# Fitting a minibinder to a DUF1579 protein

This site on a DUF1579 domain-containing protein from the Terrabacteria group poses a mixed chemical problem: oily phenylalanines and prolines lie among acidic and basic side chains. A binder must cover nonpolar surface while accommodating groups that interact well with water.

Target sequence: MTSMPPNPVLEPLKPLVGEWTIRVPTFEEAEAAVTCEWLEDGGFLRIHSASPPPFPTATQLVGRDDSSDVYTVLYYDSRGVSRVYQMTFDNGLWKMWRDAPGFDQRFSGTLSADGRTIQAAWEKSLDNETWEHDFDIIYTKVT

Starting 88-residue minibinder: MKIKKLFKYIEVLQKALKELKKAEEILSNPNSPEAKKIKKQKKKLRKFMKKAKKEFEKYEDEIVKDGYGLAAAYFIYLLQVLDKKIDN

In silico complex, binder last:
Amino acid sequence: MTSMPPNPVLEPLKPLVGEWTIRVPTFEEAEAAVTCEWLEDGGFLRIHSASPPPFPTATQLVGRDDSSDVYTVLYYDSRGVSRVYQMTFDNGLWKMWRDAPGFDQRFSGTLSADGRTIQAAWEKSLDNETWEHDFDIIYTKVT
Amino acid sequence: MKIKKLFKYIEVLQKALKELKKAEEILSNPNSPEAKKIKKQKKKLRKFMKKAKKEFEKYEDEIVKDGYGLAAAYFIYLLQVLDKKIDN
């Protein structure tokens, strides 16, 4: 048995580990299951979303370049979408962002004090200057 | 089909789903005035869904190309759920 934490650089992400349900309030009645688990003995964090059809199933693989101060997220889904985000998680504040010509994205979420709810939102910029709300997303821990 | 119209269709379908779920909770007599009203509303909804689906299919590629793939998926999801509710 090892009581060592996973990879020390990923240890701050421990509050995200577990099973969650997610909903997007504007997509009423649709709900997805999220499994957030350690990979490679804590070398990476895997966030997998299982959604009912026709929504995509998606995976986010979280790691950190050893020359970087922020996490890198490899996103891929059943539509064939492949994206790279930067990520931080500090004091319950979860941020992800991606800069791309004609389609910047950012995510901000706040973990509740009891660790069981994340209230979050995605925003996008289609002109790399002005930001607009995309959708809210709410994570609720199953157990 | 403009994105505004897609979201208006979504809104109409969401309202319809809520109304059908409420009707299921209270409907006990198939011959009551309430049951007959709901049958007529289901027929009207079925016609609207067919029209909306045909219009969506004409513009689906454009909608997805413009970055609204998740909204498009949700529209299809609502149609699937409502089809099941109407046939019930």

All structures and outcomes here are computed rather than measured, and real binding may differ. Each mutant is compared with the template, the best design so far. Residues belong to the binder unless marked as the target's.

## 1. A73W+I76Y+Q80M

How does the A73W+I76Y+Q80M mutant bind compared with the template?

Prediction: It binds more weakly.

On helix 3, A73 rests against target P54 and F55, I76 meets target P54, and Q80 grazes target P53 and P54. The mutant cannot be placed reliably. Crowding is plausible, but no single edit can be blamed.

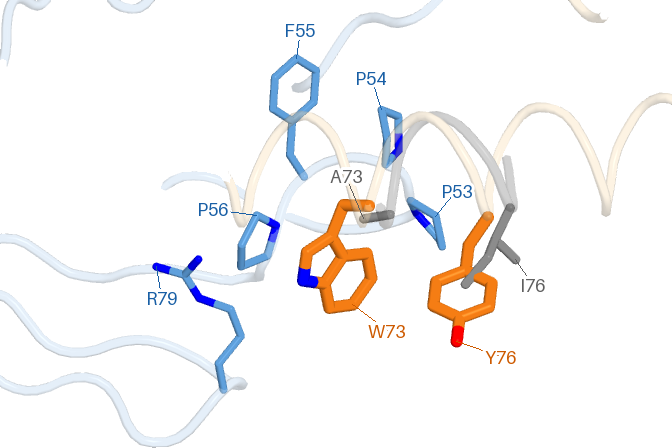
A73W and I76Y near target P54, F55 and P56, with old side chains gray, new ones orange and target residues blue. The close-ups each come from a single predicted structure, whose polar contacts are dashed; the text goes by what most predictions agree on, which may be fewer bonds.

## 2. Y77L

Does Y77L disrupt association with the target?

Prediction: Yes, association is disrupted.

Y77, on helix 3, lies against target E29, A30, P54 and F55 and hydrogen-bonds to the target E29 backbone. Leucine yields no dependable complex, perhaps because it cannot span both loops as a flat ring does.

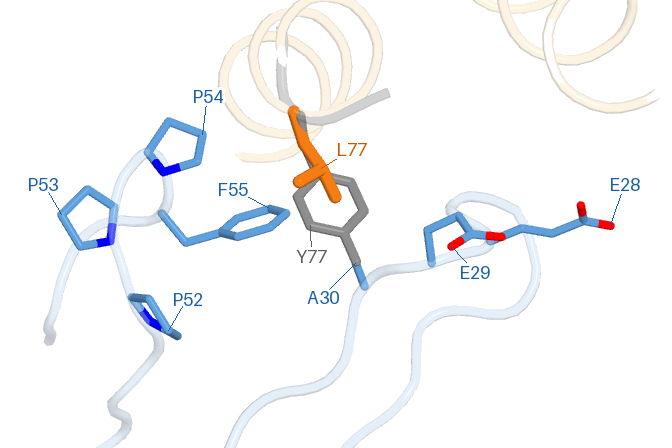
Y77L beside target E29, A30, P54 and F55.

## 3. Y77K

Is the effect of Y77K on affinity positive, negative or null?

Prediction: Negative.

Lysine could in principle pair with target E29, but no clear binding arrangement emerges. A flexible, charged chain probably replaces the ring poorly against target P54 and F55.

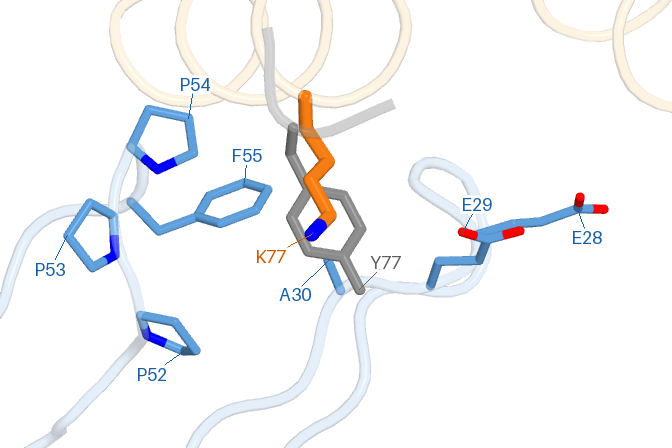
Y77K beside target E29, P54 and F55.

## 4. G69F

After G69F, does binding go down?

Prediction: No, it goes up instead.

G69, early in helix 3, has no lasting contact. Phenylalanine reaches target P56 and R79, likely burying more surface. Nearby, L70 shifts from target P56 to F55, A71 meets target F27, and G67 gains a backbone hydrogen bond to target K124. G69F joins the template.

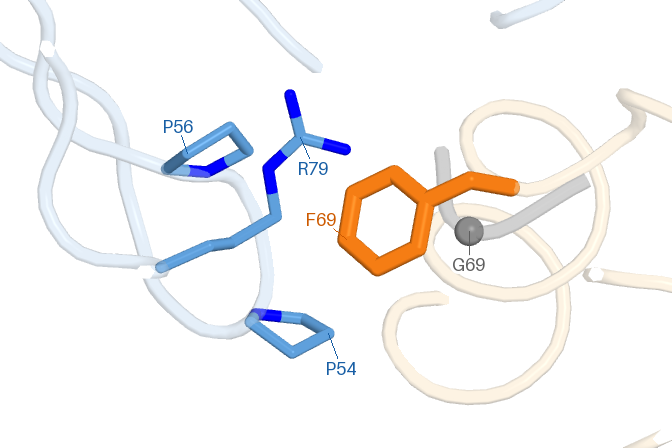
G69F near target P54, P56 and R79.

## 5. Y74L

With Y74L swapped in, does the binder hold on any differently?

Prediction: Yes, it loses much of its hold.

Y74, on helix 3, nestles among target F27, E28, A30 and F55 and hydrogen-bonds to the target E28 backbone. The mutant's placement is uncertain, plausibly because leucine offers neither ring nor hydroxyl.

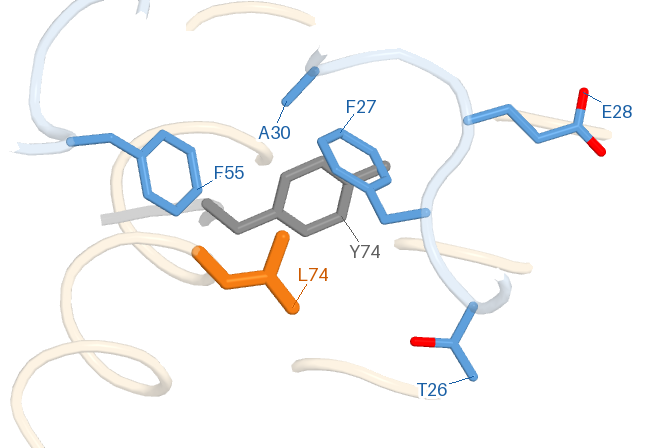
Y74L among target F27, E28, A30 and F55.

## 6. K21N

How does the K21N mutant bind compared with the template?

Prediction: It binds about as well.

K21, on helix 1, forms a salt bridge with target E29, which asparagine only brushes. The bridge seems to add little, as is common where water competes for charges. The template keeps lysine.

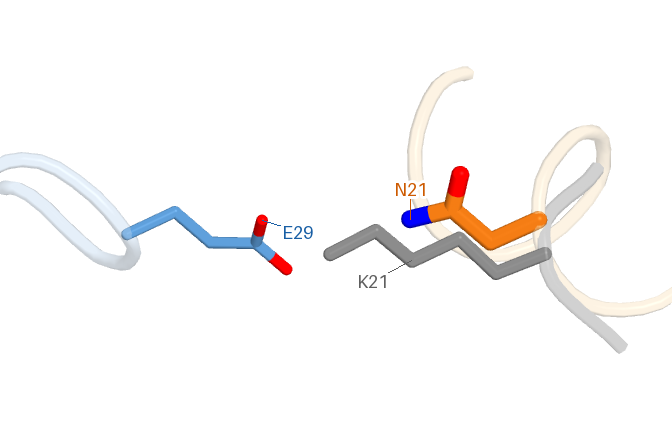
K21N opposite target E29.

## 7. L17M+K18E+Y74D

Does L17M+K18E+Y74D disrupt association?

Prediction: Yes, severely.

On helix 1, L17 skims target E29 and K18 pairs with target E28. The mutant removes the Y74 ring, adds two acids facing an acidic loop and has no trustworthy placement. Lost packing and repulsion may both contribute.

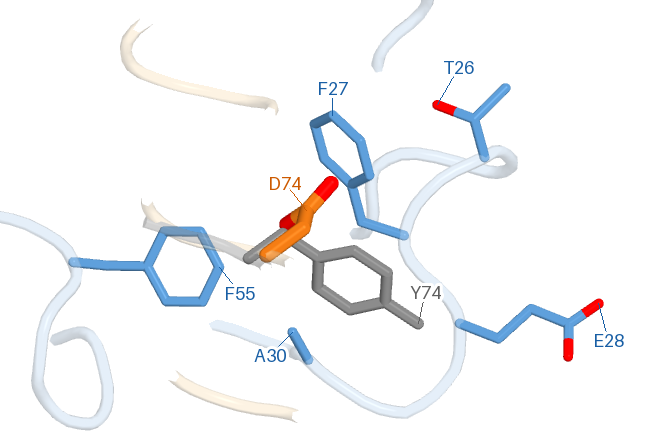
Y74D, overlaid on the template's pose, near target F27, E28 and F55.

## 8. L17E+F69R+Q80I

Is the effect of L17E+F69R+Q80I on affinity positive, negative or null?

Prediction: Strongly negative.

L17 and Q80 make only glancing contacts, whereas F69 covers target P56 and R79. No convincing complex forms. Arginine might repel target R79, and glutamate target E29, but their effects cannot be separated.

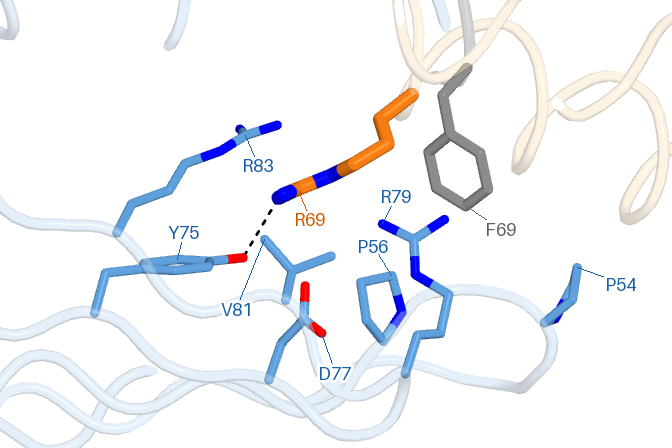
F69R near target P56, D77, R79 and R83.

## 9. Q14E

After Q14E, does binding go down?

Prediction: No, it goes up.

On helix 1, glutamine's hydrogen bond to the target T26 backbone gives way to glutamate's with the target E28 backbone. Y74 gains a bond to the target E29 backbone as Y77 loses its own, and D66 gains a backbone bond to target K124. This rearrangement may outweigh the like charges meeting where E14 touches target E28. Q14E is carried forward.

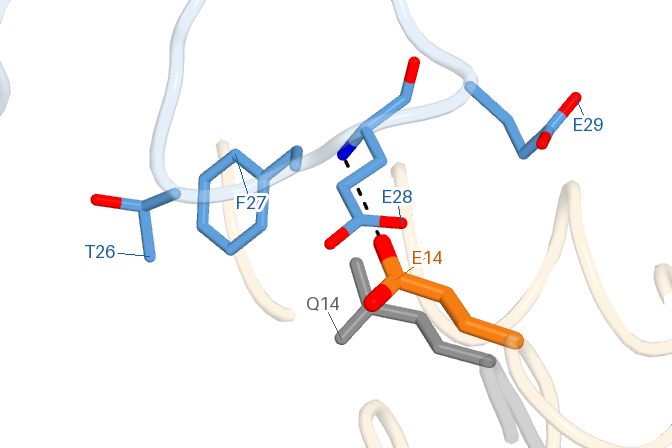
Q14E beside target T26, F27, E28 and E29.

## 10. I10A+Y68W+Y77M

With I10A+Y68W+Y77M, does the binder hold on any differently?

Prediction: Yes, its hold is far weaker.

I10, on helix 1, contacts target F27, Y68 grazes target K124 and E132, and Y77 spans target E29, P52, P54 and F55. The mutant's position is unresolved. Reduced packing at 10 and 77 is a possible cause, though neither edit is isolated.

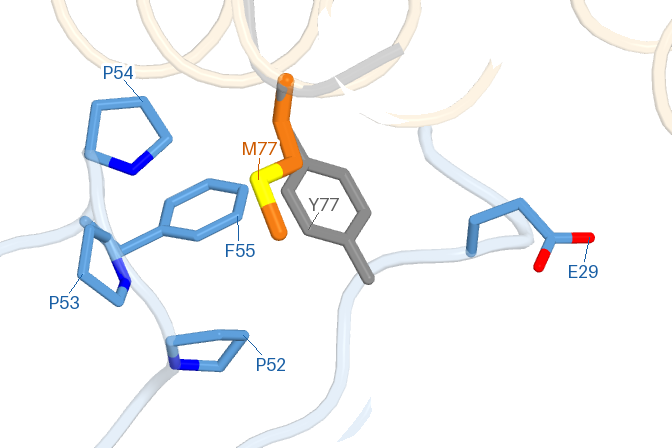
Y77M, overlaid on the template's pose, near target E29, P52, P54 and F55.

## 11. Y74F

How does the Y74F mutant bind compared with the template?

Prediction: It binds far more weakly.

Phenylalanine lacks only the hydroxyl that bonds to the backbone of target E28 and E29, yet no reliable complex remains. Those hydrogen bonds appear central to anchoring the binder.

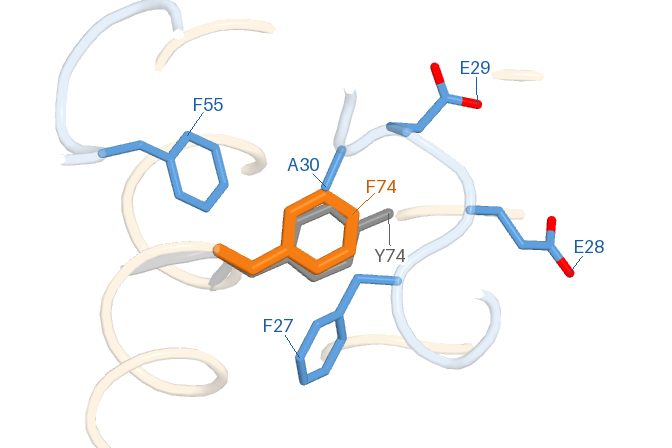
Y74F, overlaid on the template's pose, beside target F27, E28, E29 and F55.

## 12. F7H

Does F7H disrupt association?

Prediction: No, association is essentially unaffected.

F7, on helix 1, leans on target T26 and F27, while histidine makes no persistent contact. This packing seems dispensable, or is offset by Y77 reaching target A30. The template keeps F7.

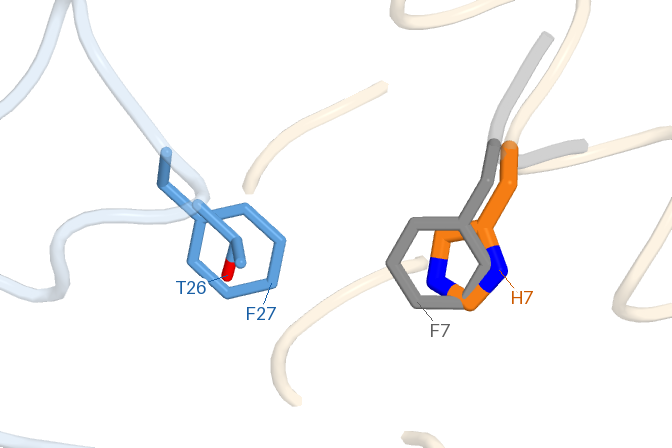
F7H near target T26 and F27.

## 13. Y74T

Is the effect of Y74T on affinity positive, negative or null?

Prediction: Strongly negative.

The mutant finds no well-defined seat. Threonine has a hydroxyl, but is probably too short to reach the target E28 and E29 backbone or fill the space by target F27 and F55.

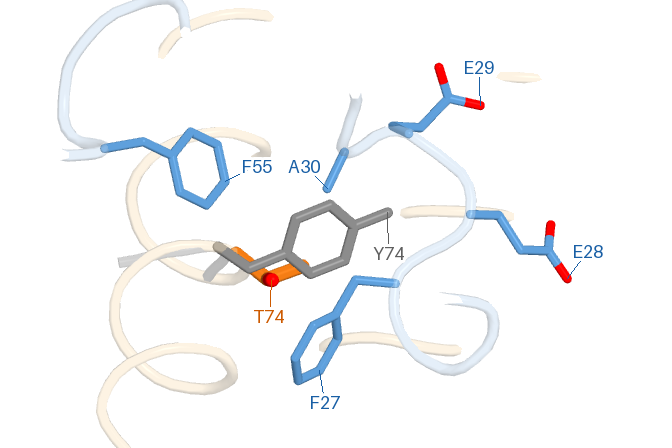
Y74T, overlaid on the template's pose, among target F27, E28, E29 and F55.

## 14. Y77F

After Y77F, does binding go down?

Prediction: No, it rises instead.

The ring stays against target E29, P52 and F55, trading target P54 for A30. Y77 had already lost its hydrogen bond, so removing the hydroxyl may avoid burying an unpaired polar group. Y77F enters the template.

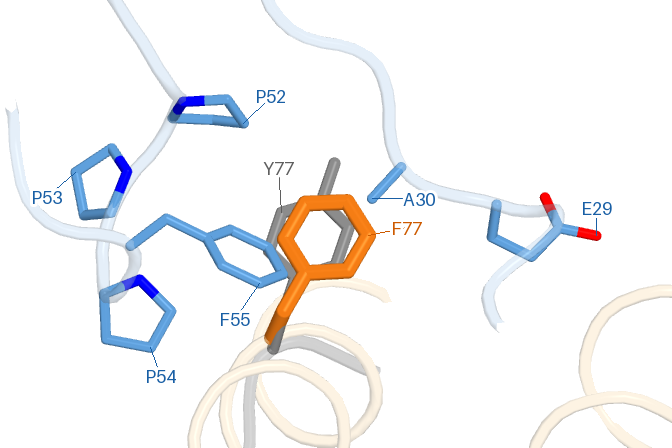
Y77F among target E29, A30, P52 and F55.

## 15. S28A

With S28A, does the binder hold on any differently?

Prediction: Not really; much the same as before.

Neither serine nor alanine at this binder loop position steadily engages the target, which probably explains the indifference. The template keeps serine.

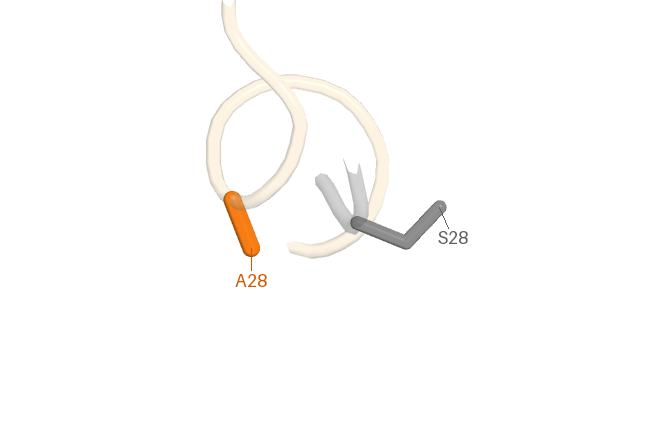
S28A, with the old binder overlaid on the new pose and no target residue close enough to draw.

## 16. A71M+A73Y+F77Y

How does the A71M+A73Y+F77Y mutant bind compared with the template?

Prediction: It binds more weakly.

Position 71 still touches target F27, and Y77 bonds to the target E29 backbone. Where A73 met only target F55, tyrosine also covers target P54, P56 and R79, while F69 loses the latter two. Y73 may displace a useful neighbour, though the edits' effects are entangled.

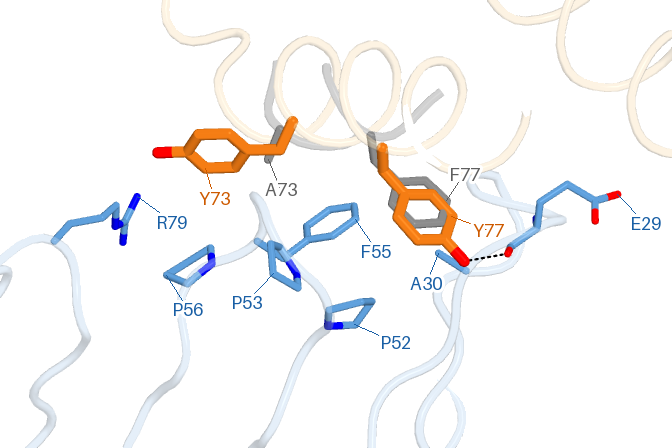
F77Y and A73Y near target E29, F55, P56 and R79.

## 17. K21R

Does K21R disrupt association?

Prediction: No, association is about unchanged.

Arginine preserves the salt bridge with target E29, so the two bases appear interchangeable here. The template stays as it is.

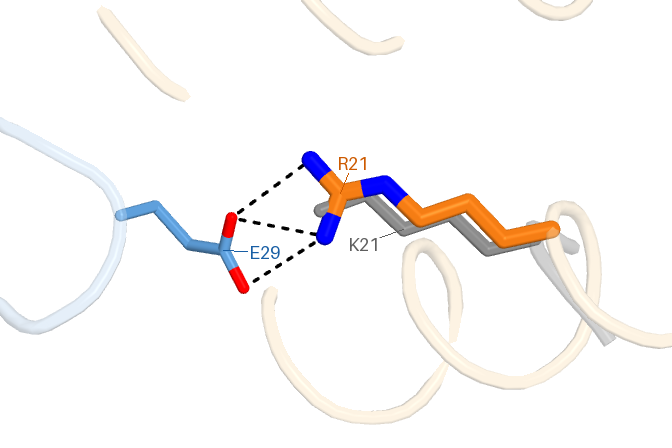
K21R opposite target E29.

## 18. K21R+K65S+Y68D

Is the effect of K21R+K65S+Y68D on affinity positive, negative or null?

Prediction: Positive.

In the loop before helix 3, K65 has no stable contact, but serine touches target F103 and hydrogen-bonds to target K124 and D134. D66 gains salt bridges with target R79 and R83 and a hydrogen bond to target Q105. Position 68 gives up its packing against target K124 and brings a like charge near target D134.

R21 still pairs with target E29 and was neutral alone, so the gain likely comes from K65S, Y68D or both, through this polar network. All three edits are kept.

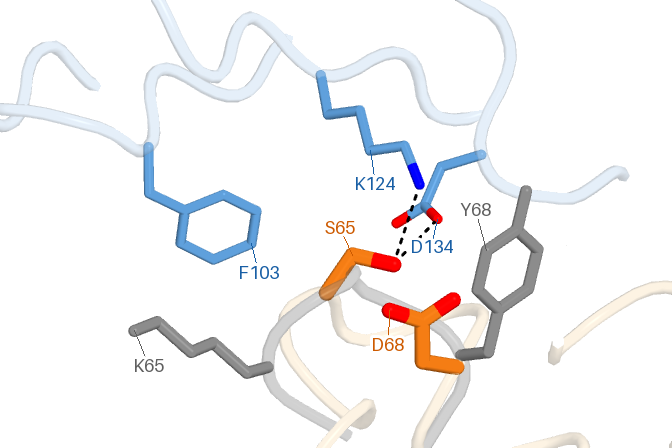
K65S and Y68D, with the old binder overlaid on the new pose, near target F103, K124 and D134.

## What this target wants

The best design combines Q14E+K21R+K65S+Y68D+G69F+Y77F. Its interface is modelled with confidence, and it is predicted to bind far better than the start.

Final sequence: MKIKKLFKYIEVLEKALKELRKAEEILSNPNSPEAKKIKKQKKKLRKFMKKAKKEFEKYEDEIVSDGDFLAAAYFIFLLQVLDKKIDN

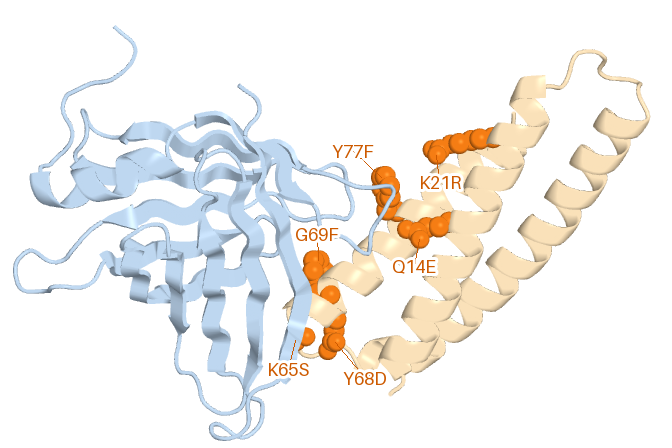
The final complex, with the target pale blue, the binder pale orange and side chains changed from the start as orange spheres.

The predictions favor an aromatic face on helix 3. Position 74 needs tyrosine, with its ring against target F27 and F55 and its hydroxyl on the backbone of target E28 and E29. Position 77 prefers a ring, with phenylalanine ahead where tyrosine's hydroxyl makes no bond to the target. Phenylalanine at 69 covers target P56 and R79, and a small residue at 73 probably leaves it room.

Around this core, they favor glutamate at 14 and the S65 and D68 combination, with D66 engaging target R79 and R83. Positions 7, 21 and 28 tolerate the edits tried. The predictions argue against replacing Y74 or removing the ring at 77 and, less certainly because those edits came in groups, against bulk at 73 or positive charge at 69.